Client: The target is an MTH865 family protein from Euryarchaeota: MGNIEEELREQFFEAFSPATYPISNQMDLVPTLPNGMSTRFESGDFSMTVIELSMRLSDKQDFPYETVEDLIEDLIDGMKEKGII

The starting antibody Fv, with VH and VL each numbered sequentially, is: VH: EVQLQESGPSLVKPSQTLSLTCSVTGDSSNILFWSWIRKFPGNKLEYMGYIFFDGETNYHPSLKSRISITRDTSKNQYYLQLNSVTTEDTATYYCASGDGGVWGAGTTVTVSS VL: DIVLTQSPATLSVTPGDSVSLSCRASQSVGDSLHWYQQKSHESPRLLIKYATTLVSGIPSRFSGSGSGTDFTLSINSVETEDFGMYFCQQDLNLKYTFGGGTKLEIK

The two are predicted to dock like this:
């Protein structure tokens, strides 16, 4: 497992676990994010906001998500498929 | 199936406030933010600013003192105000989805005495 | 501000020619570079997102390449409907700028 993936999983869990599950769309995640839409995830040279991830991964999300773990798995899988990580 | 349409005056006098409306129809539930862009005579595009679905805004630094972008979620409308206009603000004004996938038809505004 | 410089300013070609349009960024934008077409009396149309990804519904004769500071839009066998303006746009760190455009015109 790459250092980037592990660091991002930790950041995603911290950011998205406070949301109320199940979540029906990406707008349900925003109220509990530390910086709203501008919340940023970083690891080494990687840096993306929630907005940028949403735009890049819009075709890789399969709402609703019953748990934060399900959401994070699809995020990581989508990022790998798109070559982002 | 999202459609955008700009509306507002075609002629504004110098020193006045330019006010434009972007009306959104169709299913826009996955669009996170909305942008205003303008095209000057000579085919130069300038990104003016955007508003997120939660109401937060971000403005081009050169416009920050004069621009306001607001919304009315009950009407699914987004508004541009540009204060203290000059002839240099003459342009075609567009609203667009944040990802650039959907644009309005544009509305041409002339600033002239 | 990140400046995008497009070249050439005008490219005159005959239908059937293949062409390449250049966009250079003043500093690296990674792959956060997108290409638009704007024909006379029309709104801009997104062609390529994230340097290389063809937008659904755009003809496959359009392609994008590059990363960092140097980007190219290629049109294989130009068709009559392709004449118009082409703009690159970057959105790194949510700070959006456009290039000055390249006019593709019939020779």

Consultant: All structures and binding effects here are computed predictions, not measurements.

Client: In the first trial, is binding lost with VH F33I and F53Y plus VL D31Q and Y50D?

Consultant: Yes, predicted binding declines sharply, so the starting design remains the current lead. In it, VH Phe33 rests on target Met55, and VH Phe53 covers the target's hydrophobic Met27, Val30 and Met37. Target Arg56 forms a salt bridge with VL Asp31 and lies against VL Tyr50. The variant cannot be placed reliably, and no single replacement can take the blame.

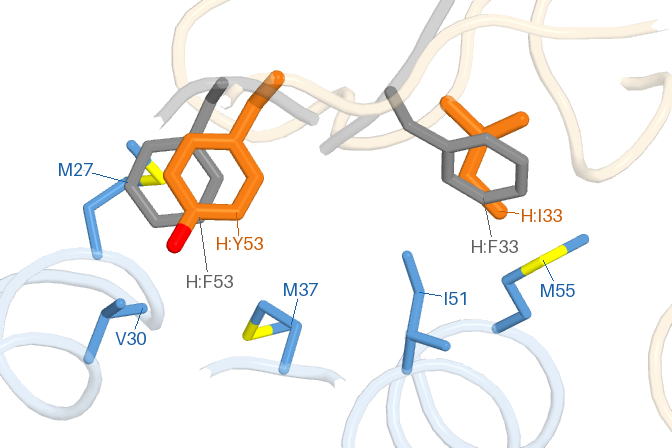
VH F53Y and F33I near target Met27, Val30, Met37, Ile51 and Met55, with old side chains gray, new ones orange and target residues blue. Here and below, any dashes link polar atoms that lie close in one sampled model; the discussion ignores those that don't recur across predictions.

Client: How would VH F53K and E56N change engagement with the target?

Consultant: They are predicted to weaken it greatly. The VH Phe53 ring is removed from its hydrophobic patch, whereas VH Glu56 has no stable contact to lose. Without a dependable model of this complex, the cause stays open.

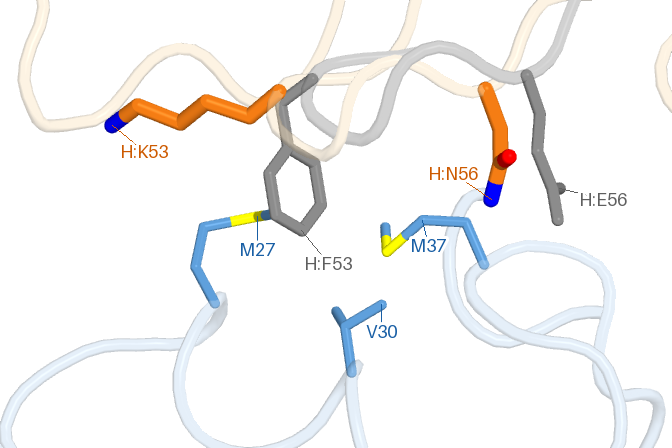
VH F53K and E56N with target Met27, Val30 and Met37.

Client: Describe how the variant with VH L32Y, F53Y and G98R plus VL Y50Q binds compared with the current lead.

Consultant: It is expected to bind far more weakly, with no clear binding position. In the lead, VH Leu32 nestles among target Gln26, Met27 and Met37, and VH Gly98 grazes target Met55. Larger side chains may crowd these spots, and VL Gln50 offers target Arg56 no ring.

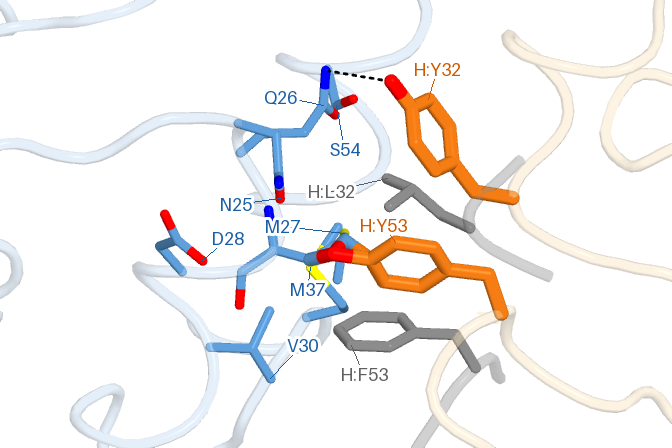
VH F53Y and L32Y with target Gln26, Met27, Val30 and Met37.

Client: Is binding lost with VH F33M, F52L, F53Y and E56N?

Consultant: No, predicted binding improves, and this becomes the current lead. VH Met33 reaches target Ile51 as well as Met55, and VH Leu52 reaches target Met37 as well as Ile51. VH Tyr53 keeps target Met27 and Val30 but leaves Met37, which VH Asp54 now touches and hydrogen-bonds through the target's backbone. VH Asn56 only brushes target Ser38, and VL Leu94 shifts from target Ile51 to Glu52. Aliphatic side chains may fit around target Ile51 better than rigid rings, though the four replacements share the credit.

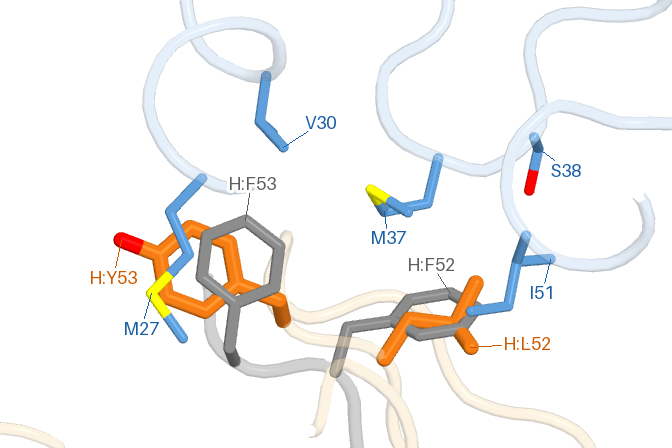
VH F53Y and F52L with target Met27, Val30, Met37, Ser38 and Ile51.

Client: How would VH L32I and L52F plus VL T53I and L94N change engagement?

Consultant: They weaken modelled engagement greatly, leaving no reliable placement. Three contacting leucines change together: VH Leu32 on target Gln26, Met27 and Met37, VH Leu52 on target Met37 and Ile51, and VL Leu94 on target Glu52. Their shapes plausibly matter more than VL Thr53, which has no lasting contact.

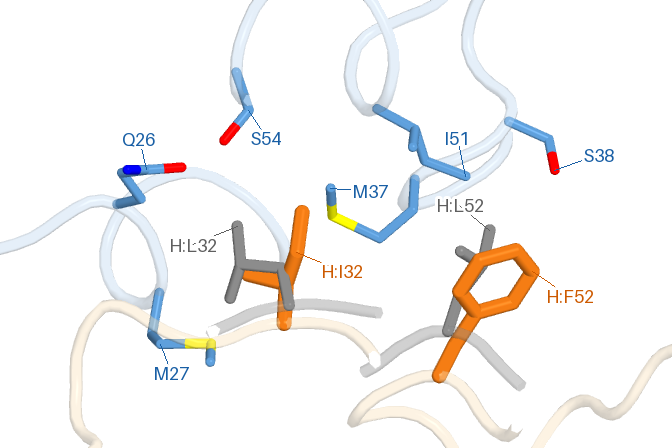
VH L32I and L52F with target Gln26, Met27, Met37 and Ile51.

Client: Describe how the VH S29T and VL L92H variant compares with the current lead.

Consultant: It is predicted to bind more tightly, and both replacements carry forward. VH Ser29 only skims target Met27, whereas VH Thr29 settles against target Asn25, perhaps helped by its extra methyl group. VL position 92 makes no stable contact before or after, but an indirect contribution remains possible.

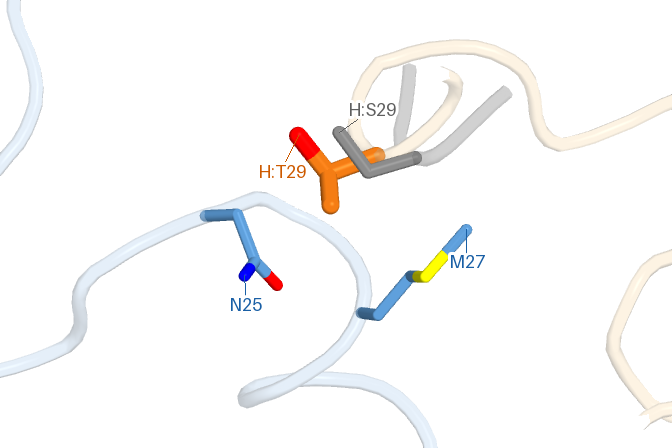
VH S29T with target Asn25 and Met27.

Client: Is binding lost with VH M33F?

Consultant: Yes, predicted binding declines, so VH Met33 stays. Either side chain contacts target Ile51 and Met55, but with the ring VH Asp99 loses target Met55, while VL Leu94 regains target Ile51. This lone replacement supports methionine here, possibly because its flexibility lets neighbors settle.

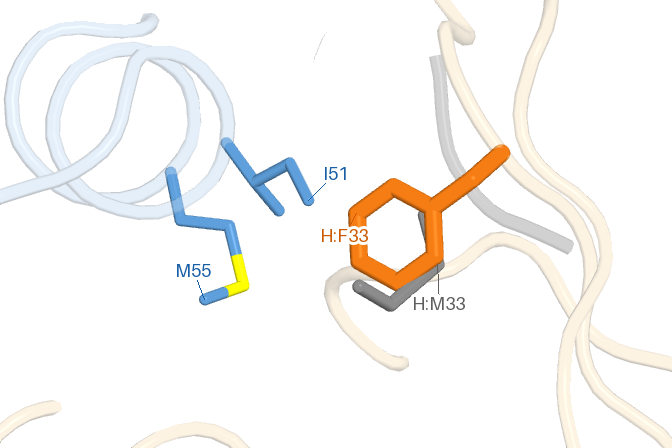
VH M33F with target Ile51 and Met55.

Client: How would VL Y50M and N93L change engagement?

Consultant: They are expected to weaken it substantially. VL Met50 still meets target Arg56 and adds Asp59, while VL Leu93 loses a faint contact with target Glu52. Elsewhere, gains include a salt bridge from VL Asp31 to target Lys82, but VH Asp54 loses its hydrogen bond to target Met37, and VH Asp99 leaves target Met55. Arginine's flat, charged end may prefer an aromatic partner.

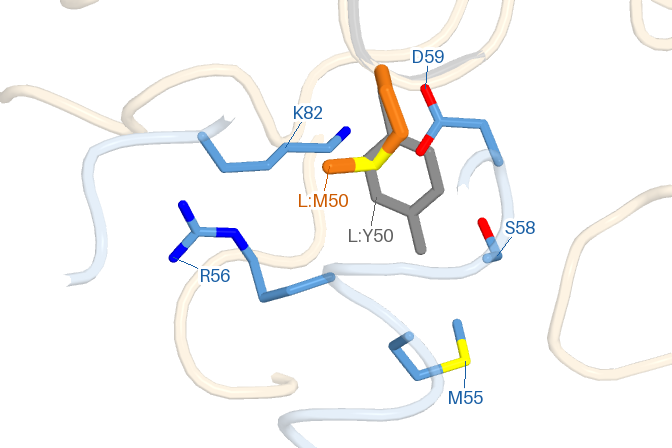
VL Y50M with target Met55, Arg56, Asp59 and Lys82, the old binder overlaid on the new pose.

Client: Describe how the variant with VH S28R and D99I plus VL S32G and Y50T binds.

Consultant: It binds far more weakly than the current lead in the prediction, and its position is uncertain. In the lead, VH Ser28 and VL Ser32 merely graze target Met27 and Arg56, respectively. Disturbing the firmer contacts, VH Asp99 on target Met55 and VL Tyr50 on target Arg56, may cost more.

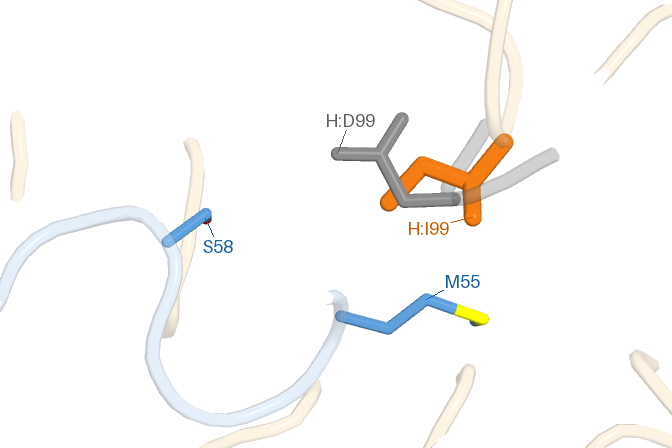
VH D99I with target Met55 and Ser58.

Client: Is binding lost with VH Y53F and VL N93S?

Consultant: Yes, computed binding declines. VH Phe53 keeps target Met27 and Val30, and VL Ser93 brushes target Glu52 as asparagine does, though VH Asp99 loses target Met55. A polar tip at VH position 53 may help, but the contacts do not show why.

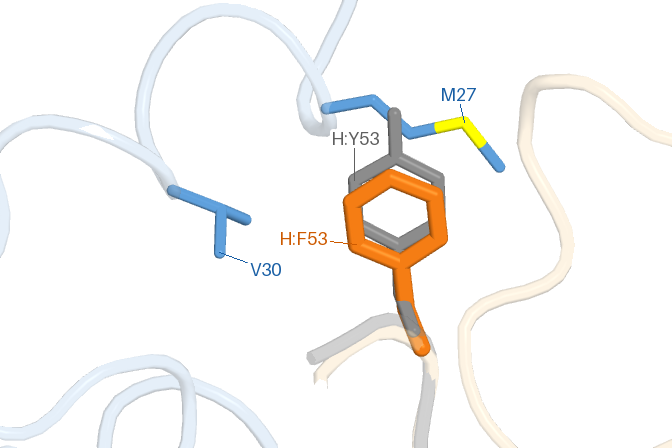
VH Y53F with target Met27 and Val30.

Client: How would VH S28D, L32I and L52E plus VL K49W change engagement?

Consultant: Predicted engagement falls steeply, with no trustworthy arrangement of the complex. Replacing VL Lys49 removes a like charge near target Lys82, but VH L52E brings a charge to where leucine covers target Met37 and Ile51, which is probably costly. The other two replacements also alter the surface facing target Met27.

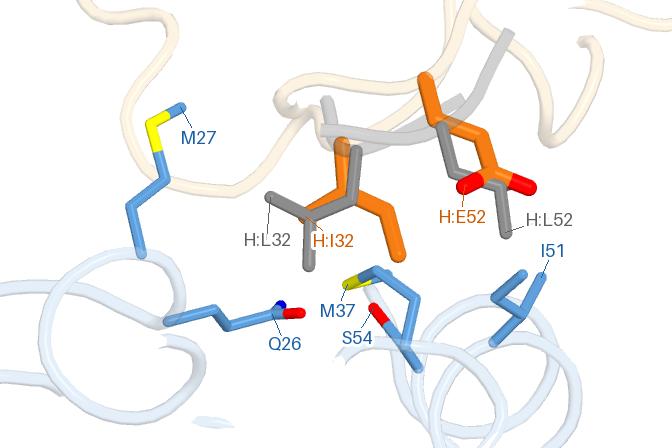
VH L32I and L52E with target Gln26, Met27, Met37 and Ile51.

Client: Describe how the VH L52V and VL Y50I variant compares with the current lead.

Consultant: It is predicted to bind much more weakly. VH Val52 still touches target Met37 and Ile51, and VL Ile50 still touches target Arg56, so the contact partners do not explain the drop. Leucine's reach or tyrosine's flat face may give a closer fit.

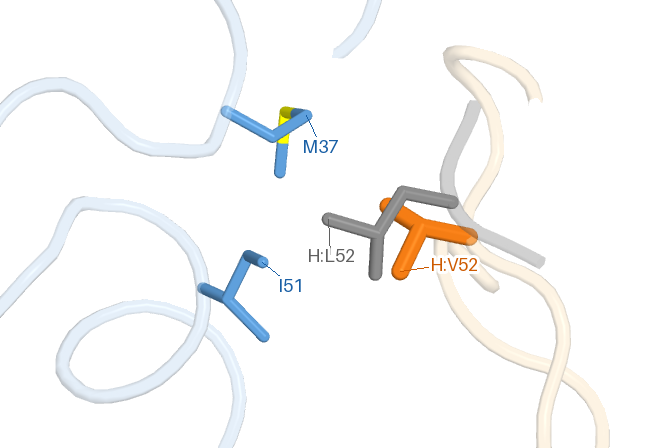
VH L52V with target Met37 and Ile51.

Client: Is binding lost with VH S28G, L32E, Y53F and D99L?

Consultant: Yes, predicted binding declines sharply, and no convincing placement emerges. Glutamate likely suits target Met27 and Met37 poorly compared with VH Leu32, since burying a charge means stripping away its water. The other replacements, near target Met27, Val30 and Met55, may contribute too.

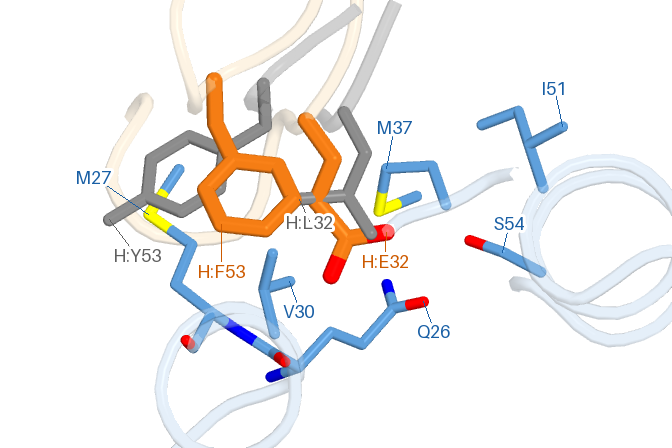
VH L32E and Y53F with target Gln26, Met27, Val30 and Met37, the variant overlaid on the earlier design's pose.

Client: How would VH N30Y, L32T, Y53V and D99L change engagement?

Consultant: They weaken modelled engagement greatly. VH Tyr30 loses the backbone hydrogen bond that asparagine makes with target Gln26. VH Thr32 gains a hydrogen bond to target Ser54 but leaves Met27, and VH Val53 trades target Val30 for Met37. VH Leu99 keeps target Met55, while VH Met33 loses target Ile51. The new contacts apparently cannot offset the losses.

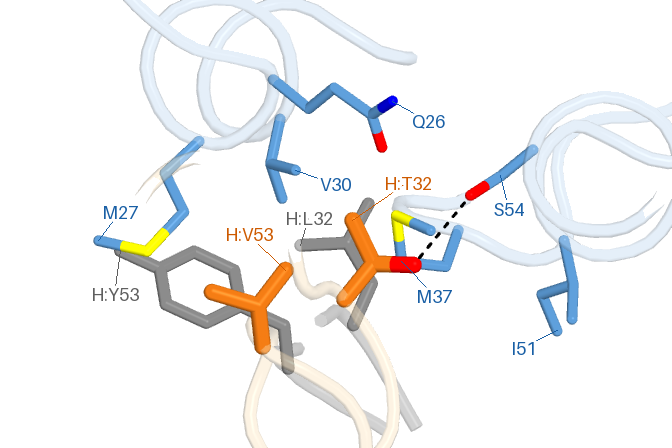
VH L32T and Y53V with target Gln26, Met27, Val30, Met37 and Ser54.

Client: Describe how the VH Y53K variant binds compared with the current lead.

Consultant: It is predicted to bind more tightly and becomes the current lead. VH Lys53 keeps target Met27 but releases Val30. VH Leu32 moves from target Gln26 and Met27 to Ile51, which VH Met33 gives up. Lysine's hydrocarbon stem may lie on the methionine while its charged tip stays in water. VH Lys53 and Asn56 are the very pair that fares poorly in the second trial, so the surrounding residues appear decisive.

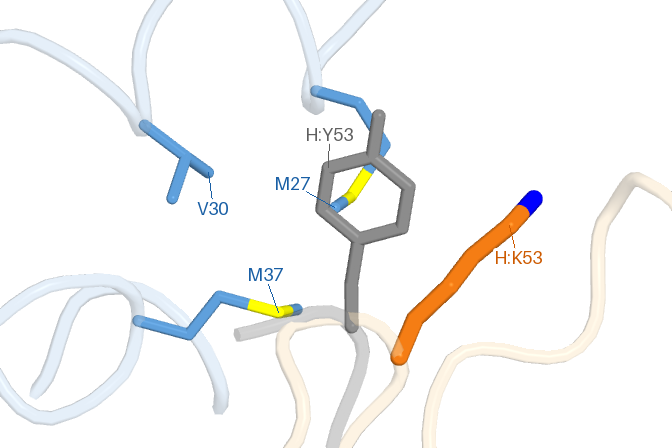
VH Y53K with target Met27, Val30 and Met37.

Client: Is binding lost with VH D54R and VL L94R?

Consultant: Yes, predicted binding declines, and the binder sits differently. VH Asp54 contacts target Val30 and Met37 and hydrogen-bonds to the latter's backbone. VH Arg54 instead meets target Asp62 and Tyr65, with salt bridges to Asp70 and Asp74. VL position 94 moves from target Glu52 to Ser58 and Asp59. The new charge pairs seem not to repay leaving the original arrangement.

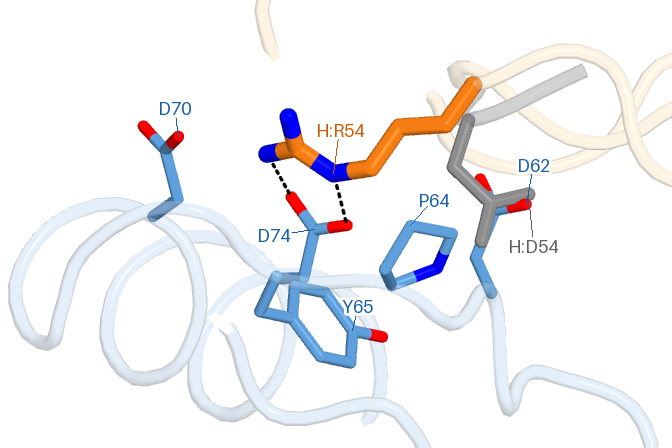
VH D54R with target Asp62, Tyr65, Asp70 and Asp74, the old binder overlaid on the new pose.

Client: How would VL D91Y change engagement?

Consultant: It is expected to weaken it, so VL Asp91 stays. Aspartate grazes target Glu52, and tyrosine only skims target Glu52 and Arg56. Such faint contacts do not explain the decline.

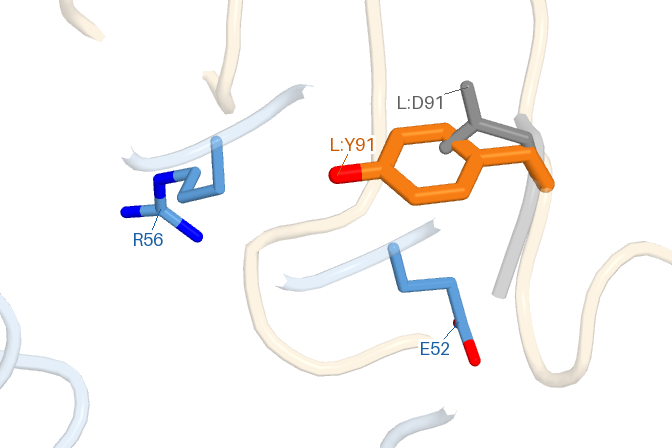
VL D91Y with target Glu52 and Arg56.

Client: Which design is best overall?

Consultant: The lead from the VH Y53K trial, which has a confidently modelled interface and far better predicted binding than the start. Relative to the start, it carries VH S29T, F33M, F52L, F53K and E56N plus VL L92H: VH: EVQLQESGPSLVKPSQTLSLTCSVTGDSTNILMWSWIRKFPGNKLEYMGYILKDGNTNYHPSLKSRISITRDTSKNQYYLQLNSVTTEDTATYYCASGDGGVWGAGTTVTVSS VL: DIVLTQSPATLSVTPGDSVSLSCRASQSVGDSLHWYQQKSHESPRLLIKYATTLVSGIPSRFSGSGSGTDFTLSINSVETEDFGMYFCQQDHNLKYTFGGGTKLEIK

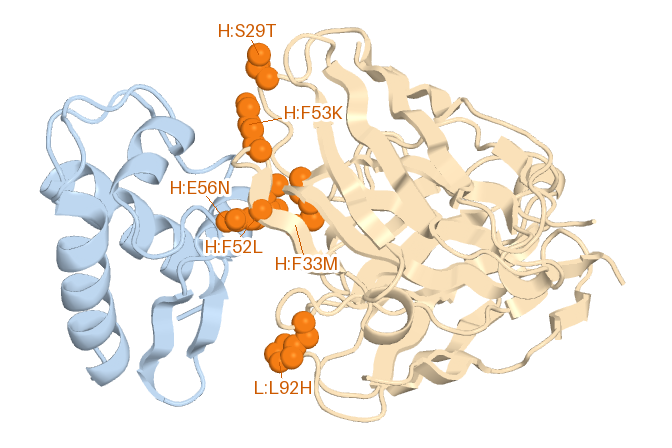
The whole final complex, with the target pale blue, the binder pale orange and side chains that differ from the start as orange spheres.

Client: What does this target want from a binder?

Consultant: The predictions favor aliphatic side chains over target Met37, Ile51 and Met55, supplied by VH Leu32, Met33 and Leu52. Beside them, they favor VH Lys53 along target Met27 and the short, polar VH Asp54 at the backbone of target Met37. Target Arg56 appears best served by an acid and an aromatic ring, VL Asp31 and Tyr50, while VL Leu94 lies against target Glu52. Single replacements support only VH Met33, VH Lys53 and VL Asp91, and the lysine's benefit depends on its setting.

The predictions discourage replacing VH Leu32 or VL Tyr50, since every such variant fares far worse, though always alongside other changes. They also argue against phenylalanine at VH 33, tyrosine at VL 91 and, less directly, a charged or shorter side chain at VH 52 or arginines at VH 54 and VL 94. Overall, they favor preserving the hydrophobic fit and the backbone hydrogen bond over adding salt bridges elsewhere.